# An antibody Fv against a DUF424 family protein

The binder covered a surface of a DUF424 family protein from Thermoproteota that ran from short helices, across neighbouring strands, to the C-terminal tail. It mixed hydrophobic side chains with polar groups and accessible backbone.

Target sequence: MDKYYLKIHSSNSKTIVAVCDAELLGKEFREGNLVLRIDEPFYGGKLVDIDEVVQAISSADIVVVTGARLVEELSKRGIVPSSFALKVQGQPHIQIVKEVERY

Starting Fv, heavy chain (HC) and light chain (LC): VH: EVQLVESGGGLVQPGGSLRLSCAASGFTSSNYVTHWVRQAPGKGLEWVAYIIHLYGNTSYADSVKGRFTISADTSKNTAYLQMNSLRAEDTAVYYCARTYLSLDVPTGMAYWGQGTLVTVSS VL: DIQMTQSPSSLSASVGDRVTITCRASQSVYRGLAWYQQKPGKAPKLLIYSASKLQSGVPSRFSGSGSGTDFTLTISSLQPEDFATYYCQQGYDSPFTFGQGTKVEIK

All structures and binding outcomes here came from computation, and none was measured. Numbering runs sequentially along each chain, and residues without an HC or LC prefix belong to the target. Each trial mutated the parent sequence, meaning the best design up to that point, and was compared with it.

## The helical rim and the Q95 strand

Trial 1 combined HC F27G, HC Y50T, LC Y30F and LC Y92N. HC F27 had no stable contact, HC Y50 hydrogen-bonded to S83 and lay against F84, LC Y30 touched K76, and LC Y92 bonded to E72 beside S75 and K76. Predicted binding was reduced. The complex could not be modelled reliably, so the lost tyrosine contacts were only a possible cause.

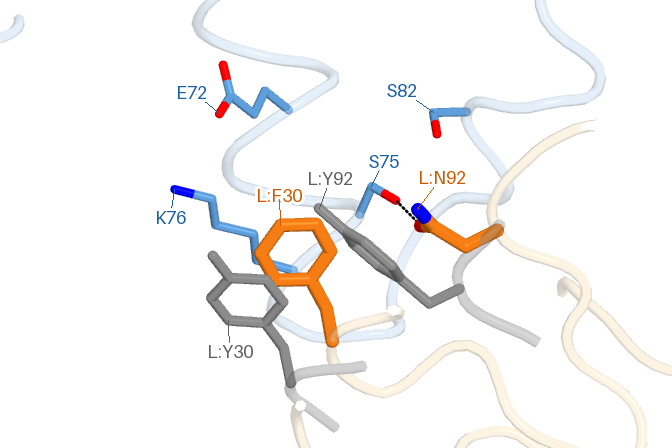
LC Y92N and LC Y30F near E72, S75 and K76, with old side chains gray, new ones orange and target residues blue. Only one of the repeated predictions is pictured each time, with dashes for its possible hydrogen bonds; only those that persist from model to model count as bonds in the text.

Trial 2 made HC N31W, replacing an asparagine that bonded to the Q95 backbone and touched V97. This was predicted to boost binding, and the mutation was kept. The tryptophan spread across Q95, I96 and V97, while HC L103 gained a backbone bond with V97. A broad ring probably covered this largely hydrophobic stretch better than a small amide.

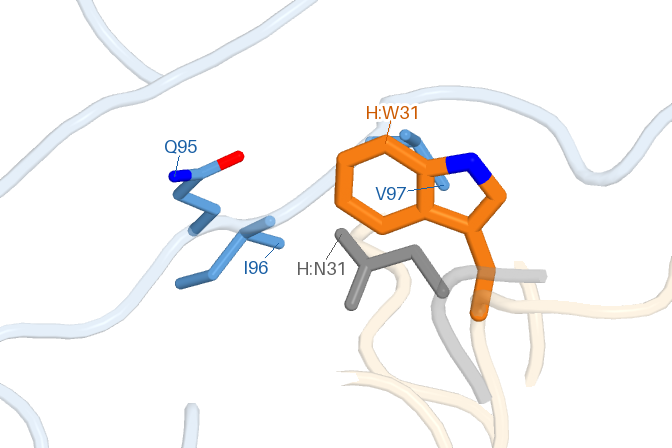
HC N31W beside Q95, I96 and V97.

## The F84 region and CDR-H3

Trial 3 introduced HC W31Y, HC I52N, LC G32N and LC F96W. HC W31 had covered Q95 to V97, HC I52 met F84, LC G32 grazed G78, and LC F96 lay against P81 and F84. Predicted binding improved, and all four were carried forward. Each new residue formed a hydrogen bond: HC Y31 to Q95, HC N52 to the F84 backbone, LC N32 to the S75 backbone and LC W96 to S83. HC N57 also reached the backbone of F84 and A85. Together these bonds may have outweighed contacts lost by HC D104 and HC T107.

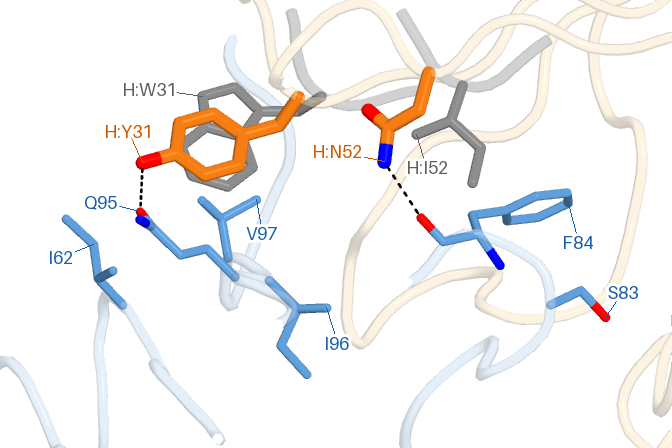
HC W31Y and HC I52N with F84, Q95 and V97.

Trial 4 paired HC V105N with HC T107L, at CDR-H3 positions without lasting contacts in the parent sequence. The pair was predicted to boost binding and was retained. HC L107 settled against G78 and P81, HC N105 only brushed R102, and HC L103 gained a backbone bond with K98. Leucine plausibly suited the nonpolar glycine–proline patch, although neither mutation was tested alone.

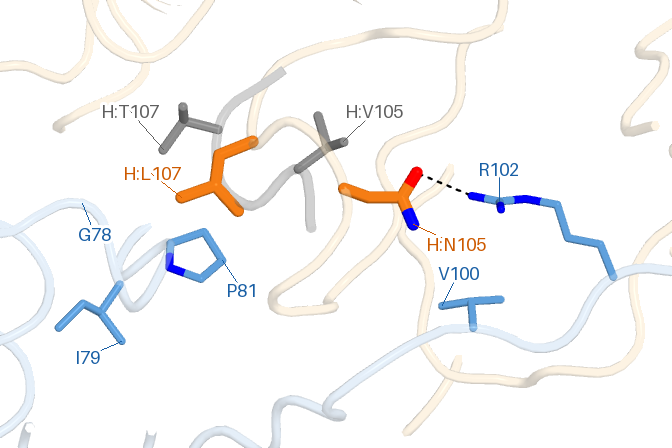
HC T107L and HC V105N near G78, P81 and R102.

Trial 5 combined HC Y31W and HC L103I. The tyrosine had bonded to Q95 and touched V97; the leucine had contacted I57, I96 and K98, pairing its backbone with V97 and K98. Predicted binding was reduced. The tryptophan reached I96 and V100 but lost the Q95 bond, the isoleucine met V63 instead of I57, and the CDR-H3 backbone bonds to K98 disappeared. Branching nearer the backbone may have shifted the loop, but the two effects could not be separated.

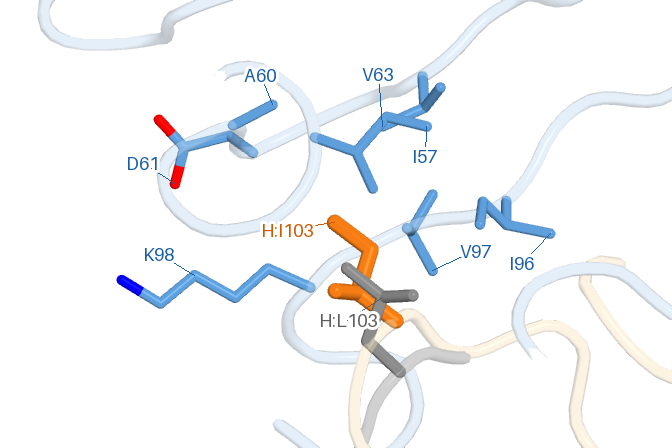
HC L103I among I57, V63, I96, V97 and K98.

## CDR-H2 and the light-chain loops

In trial 6, HC N52I replaced a residue bonded to the F84 backbone, and LC G91K replaced one just within reach of S83. Predicted binding was greatly reduced, and no dependable binding geometry emerged. Isoleucine could not supply the side-chain hydrogen bond, and lysine may have crowded a space that suited glycine.

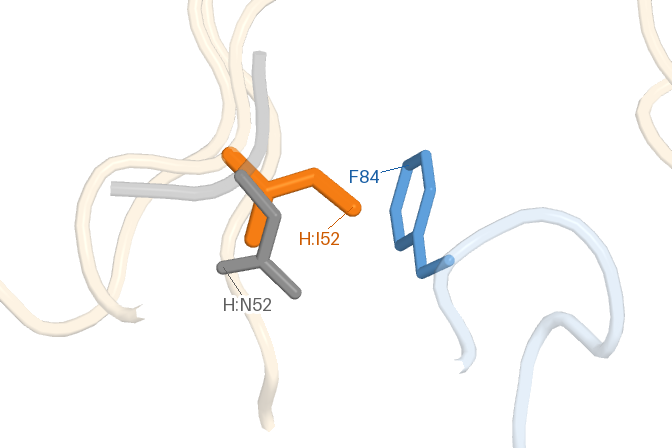
HC N52I next to F84.

Trial 7 made HC Y50V, HC L54H, HC N57S and LC Y92N. HC Y50 had engaged S83 and F84, HC L54 touched Q95, HC N57 bonded to the F84 and A85 backbone, and LC Y92 bonded to E72 and S83. The set was predicted to diminish binding sharply. The placement of the Fv became uncertain, perhaps because several polar anchors were shortened at once.

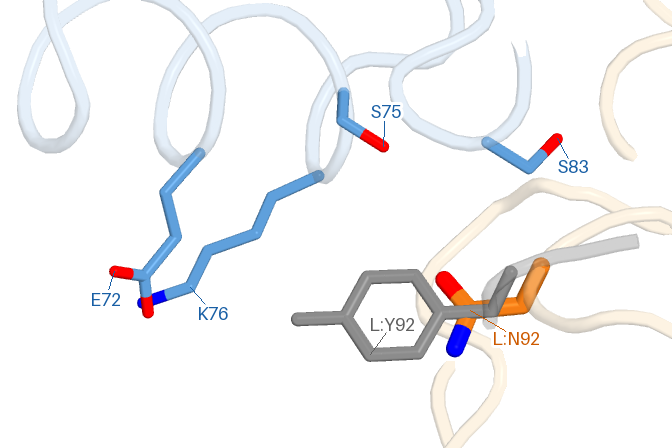
LC Y92N with E72, S75, K76 and S83.

Trial 8 tested LC R31K, where arginine had bonded to the R77 backbone. Predicted binding was essentially unchanged, and the parent sequence stood. Lysine merely skimmed K76, suggesting that the arginine's bond contributed little.

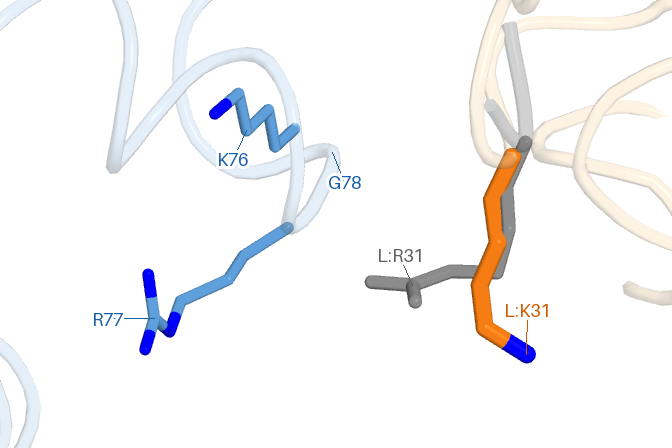
LC R31K near K76, R77 and G78.

## The C-terminal tail

Trial 9 made HC F27Y, at a residue whose backbone had bonded to Y103. Predicted binding stayed about the same, and the mutation was not kept. The tyrosine rested against V100 and E101, while HC Y111 lost its bond to R102. The tail seemed to accept alternative contacts of similar value.

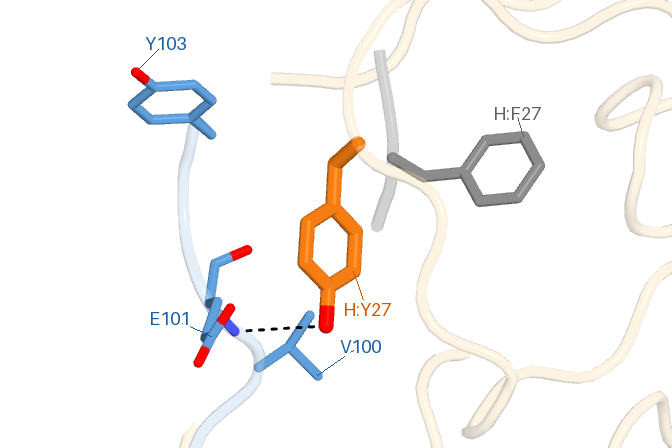
HC F27Y with V100, E101 and Y103.

Trial 10 brought together HC N57G, HC Y100I, HC L103I and LC R31K. The original residues had engaged, respectively, F84 to L86; V100; I57 and I96 to K98; and R77. Predicted binding was strongly reduced. HC G57 and HC I100 made no persistent contacts, HC I103 lost the K98 backbone bond, and LC K31 only leaned on R77. HC Y55 also lost its bonds to H93 and Q95. Since LC R31K had been neutral alone, the heavy-chain mutations were the likelier cause.

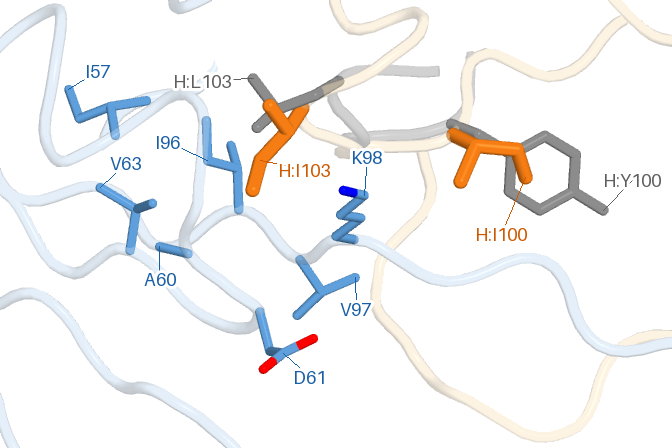
HC L103I and HC Y100I, with I57, V63 and I96 to K98 drawn.

Trial 11 introduced HC D104Q. The aspartate had paired with the K98 backbone and sat close to the similarly charged E99. Predicted binding was effectively unchanged, so the parent sequence remained. Glutamine kept the backbone bond and touched K98 and E99, implying that charge repulsion had cost little here.

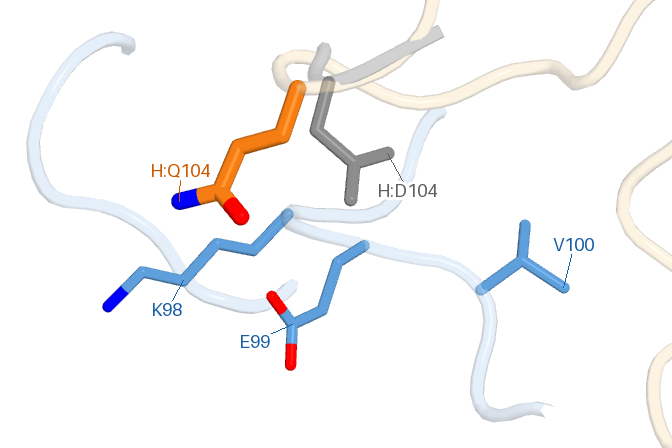
HC D104Q beside K98 and E99.

## Around S83, F84 and the adjoining strands

Trial 12 made HC N57W, replacing the amide that bonded to the F84 and A85 backbone and touched L86. This single mutation was predicted to diminish binding severely. Tryptophan kept only the L86 contact, and HC Y55 lost its bond to Q95. The position apparently needed an amide able to reach the target backbone, consistent with the poor predictions for designs carrying serine or glycine there.

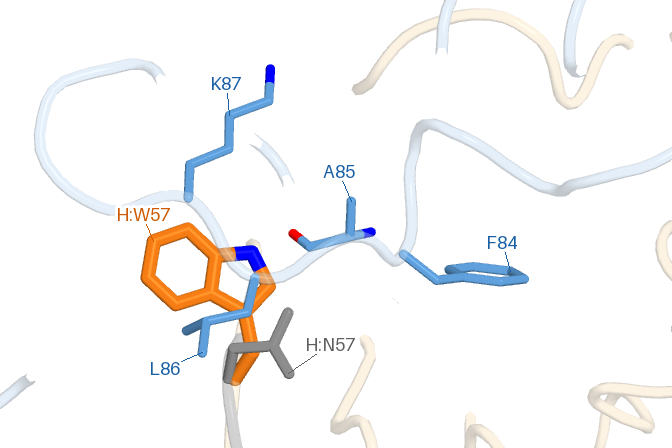
HC N57W with F84, A85 and L86.

Trial 13 tested LC W96Y, where tryptophan had bonded to S83 and lain against S83 and F84. Predicted binding was reduced. Tyrosine made the same contacts, so these did not explain the result. The smaller ring may have supported its neighbours less well, as HC Y50 loosened from S83 and HC Y55 lost its Q95 bond.

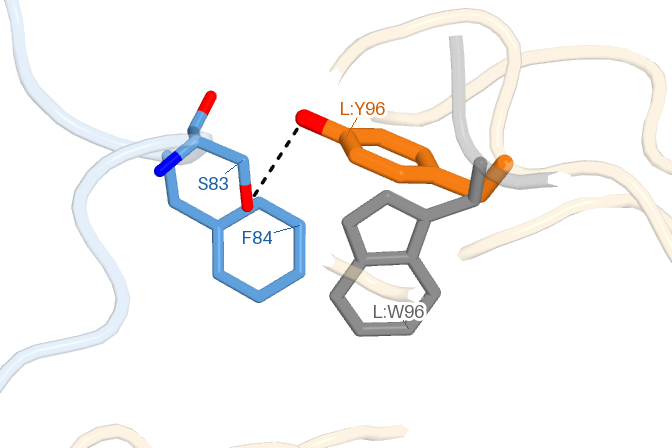
LC W96Y against S83 and F84.

Trial 14 paired HC Y31W, removing the tyrosine that engaged Q95 and V97, with LC S94D, at a serine in marginal contact with S83. The pair left predicted binding about unchanged and was not adopted. The tryptophan covered Q95 to V97 without a hydrogen bond, while the aspartate gained one to S83. These effects may have offset each other.

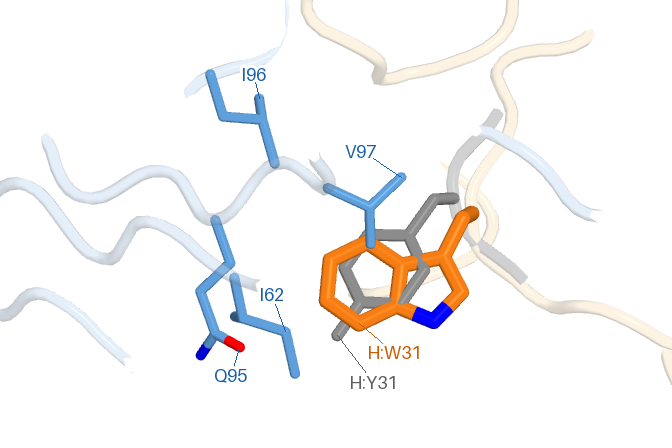
HC Y31W with Q95, I96 and V97.

In trial 15, HC Y31W again replaced the tyrosine at Q95 and V97, and HC Y100R replaced one touching V100. The combination was predicted to diminish binding. Arginine still met V100 and tryptophan covered Q95 to V97, but the Q95 bond and the CDR-H3 backbone bonds to K98 were lost. As in trial 5, losing both may have been too costly.

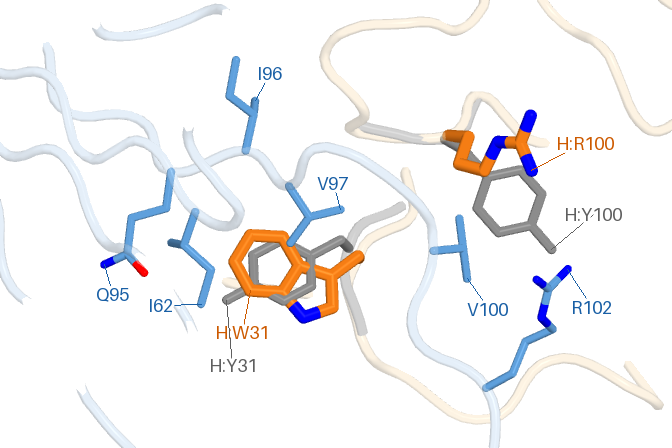
HC Y31W and HC Y100R near Q95, V97, V100 and R102.

Trial 16 made HC Y55N. The tyrosine had lain across L86, H93 and Q95, hydrogen-bonding to the latter two. Predicted binding was greatly reduced. Asparagine retained only L86, and HC N57 lost its bond to F84. The long aromatic side chain probably both bridged the strands and steadied CDR-H2.

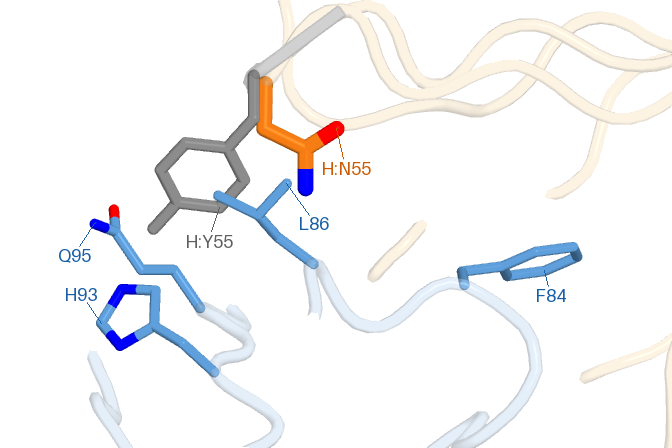
HC Y55N with L86, H93 and Q95.

Trial 17 combined HC Y50M and HC L103I. The tyrosine had engaged S83 and F84, and the leucine I57 and I96 to K98. Predicted binding was roughly unchanged, and neither mutation was kept. Methionine maintained the F84 contact, which HC T99 and HC L101 joined, while isoleucine again shifted toward V63 and lost the K98 backbone bond. Hydrophobic cover of F84 may have mattered more than the tyrosine hydroxyl.

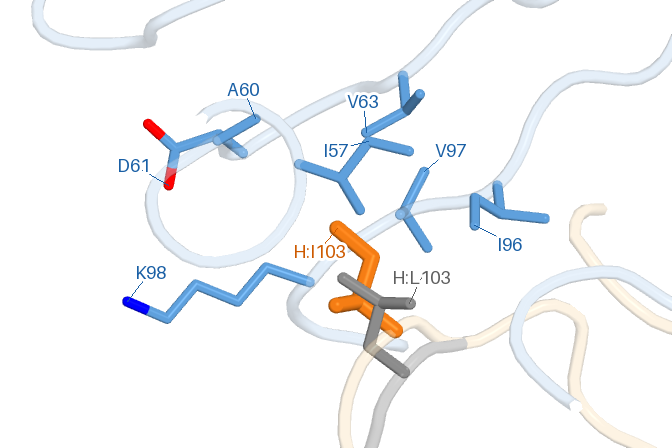
HC L103I near I57, V63, I96 and K98.

Trial 18 paired HC Y100R with LC S94D, at residues that had touched V100 and grazed S83, respectively. Predicted binding again remained about the same. Arginine found no regular partner and the backbone bonds to K98 were lost, but aspartate bonded to S83, possibly compensating.

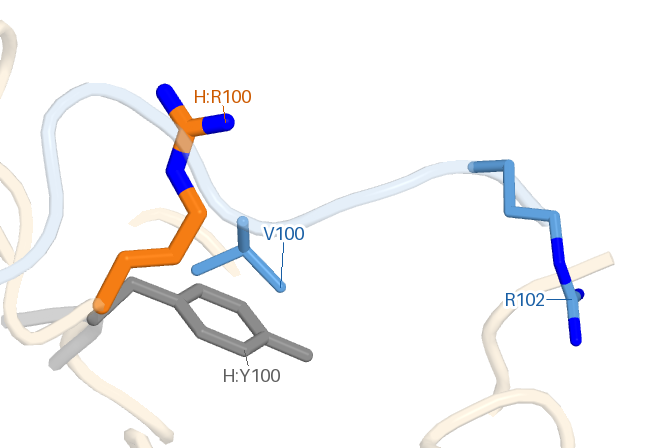
HC Y100R near V100 and R102.

## The interface as a whole

The best design came from trial 4 and differed from the start by HC N31Y, HC I52N, HC V105N, HC T107L, LC G32N and LC F96W. Its predicted binding was greatly improved over the starting Fv, although confidence in the modelled interface was only moderate.

Final sequence: VH: EVQLVESGGGLVQPGGSLRLSCAASGFTSSYYVTHWVRQAPGKGLEWVAYINHLYGNTSYADSVKGRFTISADTSKNTAYLQMNSLRAEDTAVYYCARTYLSLDNPLGMAYWGQGTLVTVSS VL: DIQMTQSPSSLSASVGDRVTITCRASQSVYRNLAWYQQKPGKAPKLLIYSASKLQSGVPSRFSGSGSGTDFTLTISSLQPEDFATYYCQQGYDSPWTFGQGTKVEIK

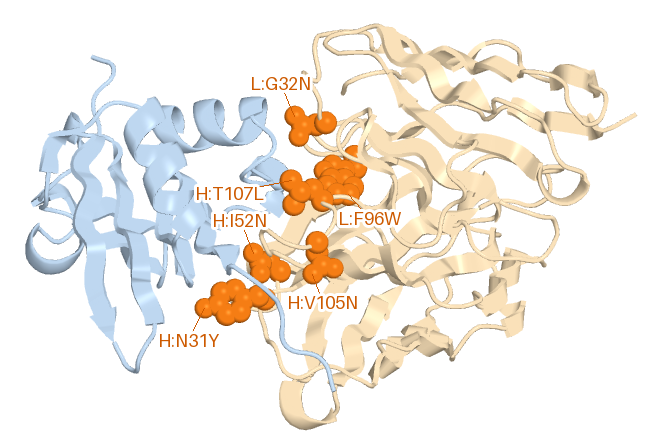
The final complex, with the target pale blue, the binder pale orange and side chains differing from the start as orange spheres.

The predictions favored a binder that enclosed F84 with bulky nonpolar side chains while hydrogen-bonding to the backbone around it. Single mutations gave the clearest support for asparagine at HC 57, tyrosine at HC 55 spanning L86, H93 and Q95, and tryptophan at LC 96 against S83 and F84. HC 31 favored an aromatic ring over Q95 and V97. Asparagines at HC 52 and LC 32 and leucine at HC 107 were supported only in combination, and leucine at HC 103 suited backbone pairing with V97 and K98.

Conservative changes at HC 27, HC 104 and LC 31 made little predicted difference. The predictions argued against shortening HC Y55, replacing HC N57, shrinking LC W96 or removing the HC Y50 and LC Y92 rings together.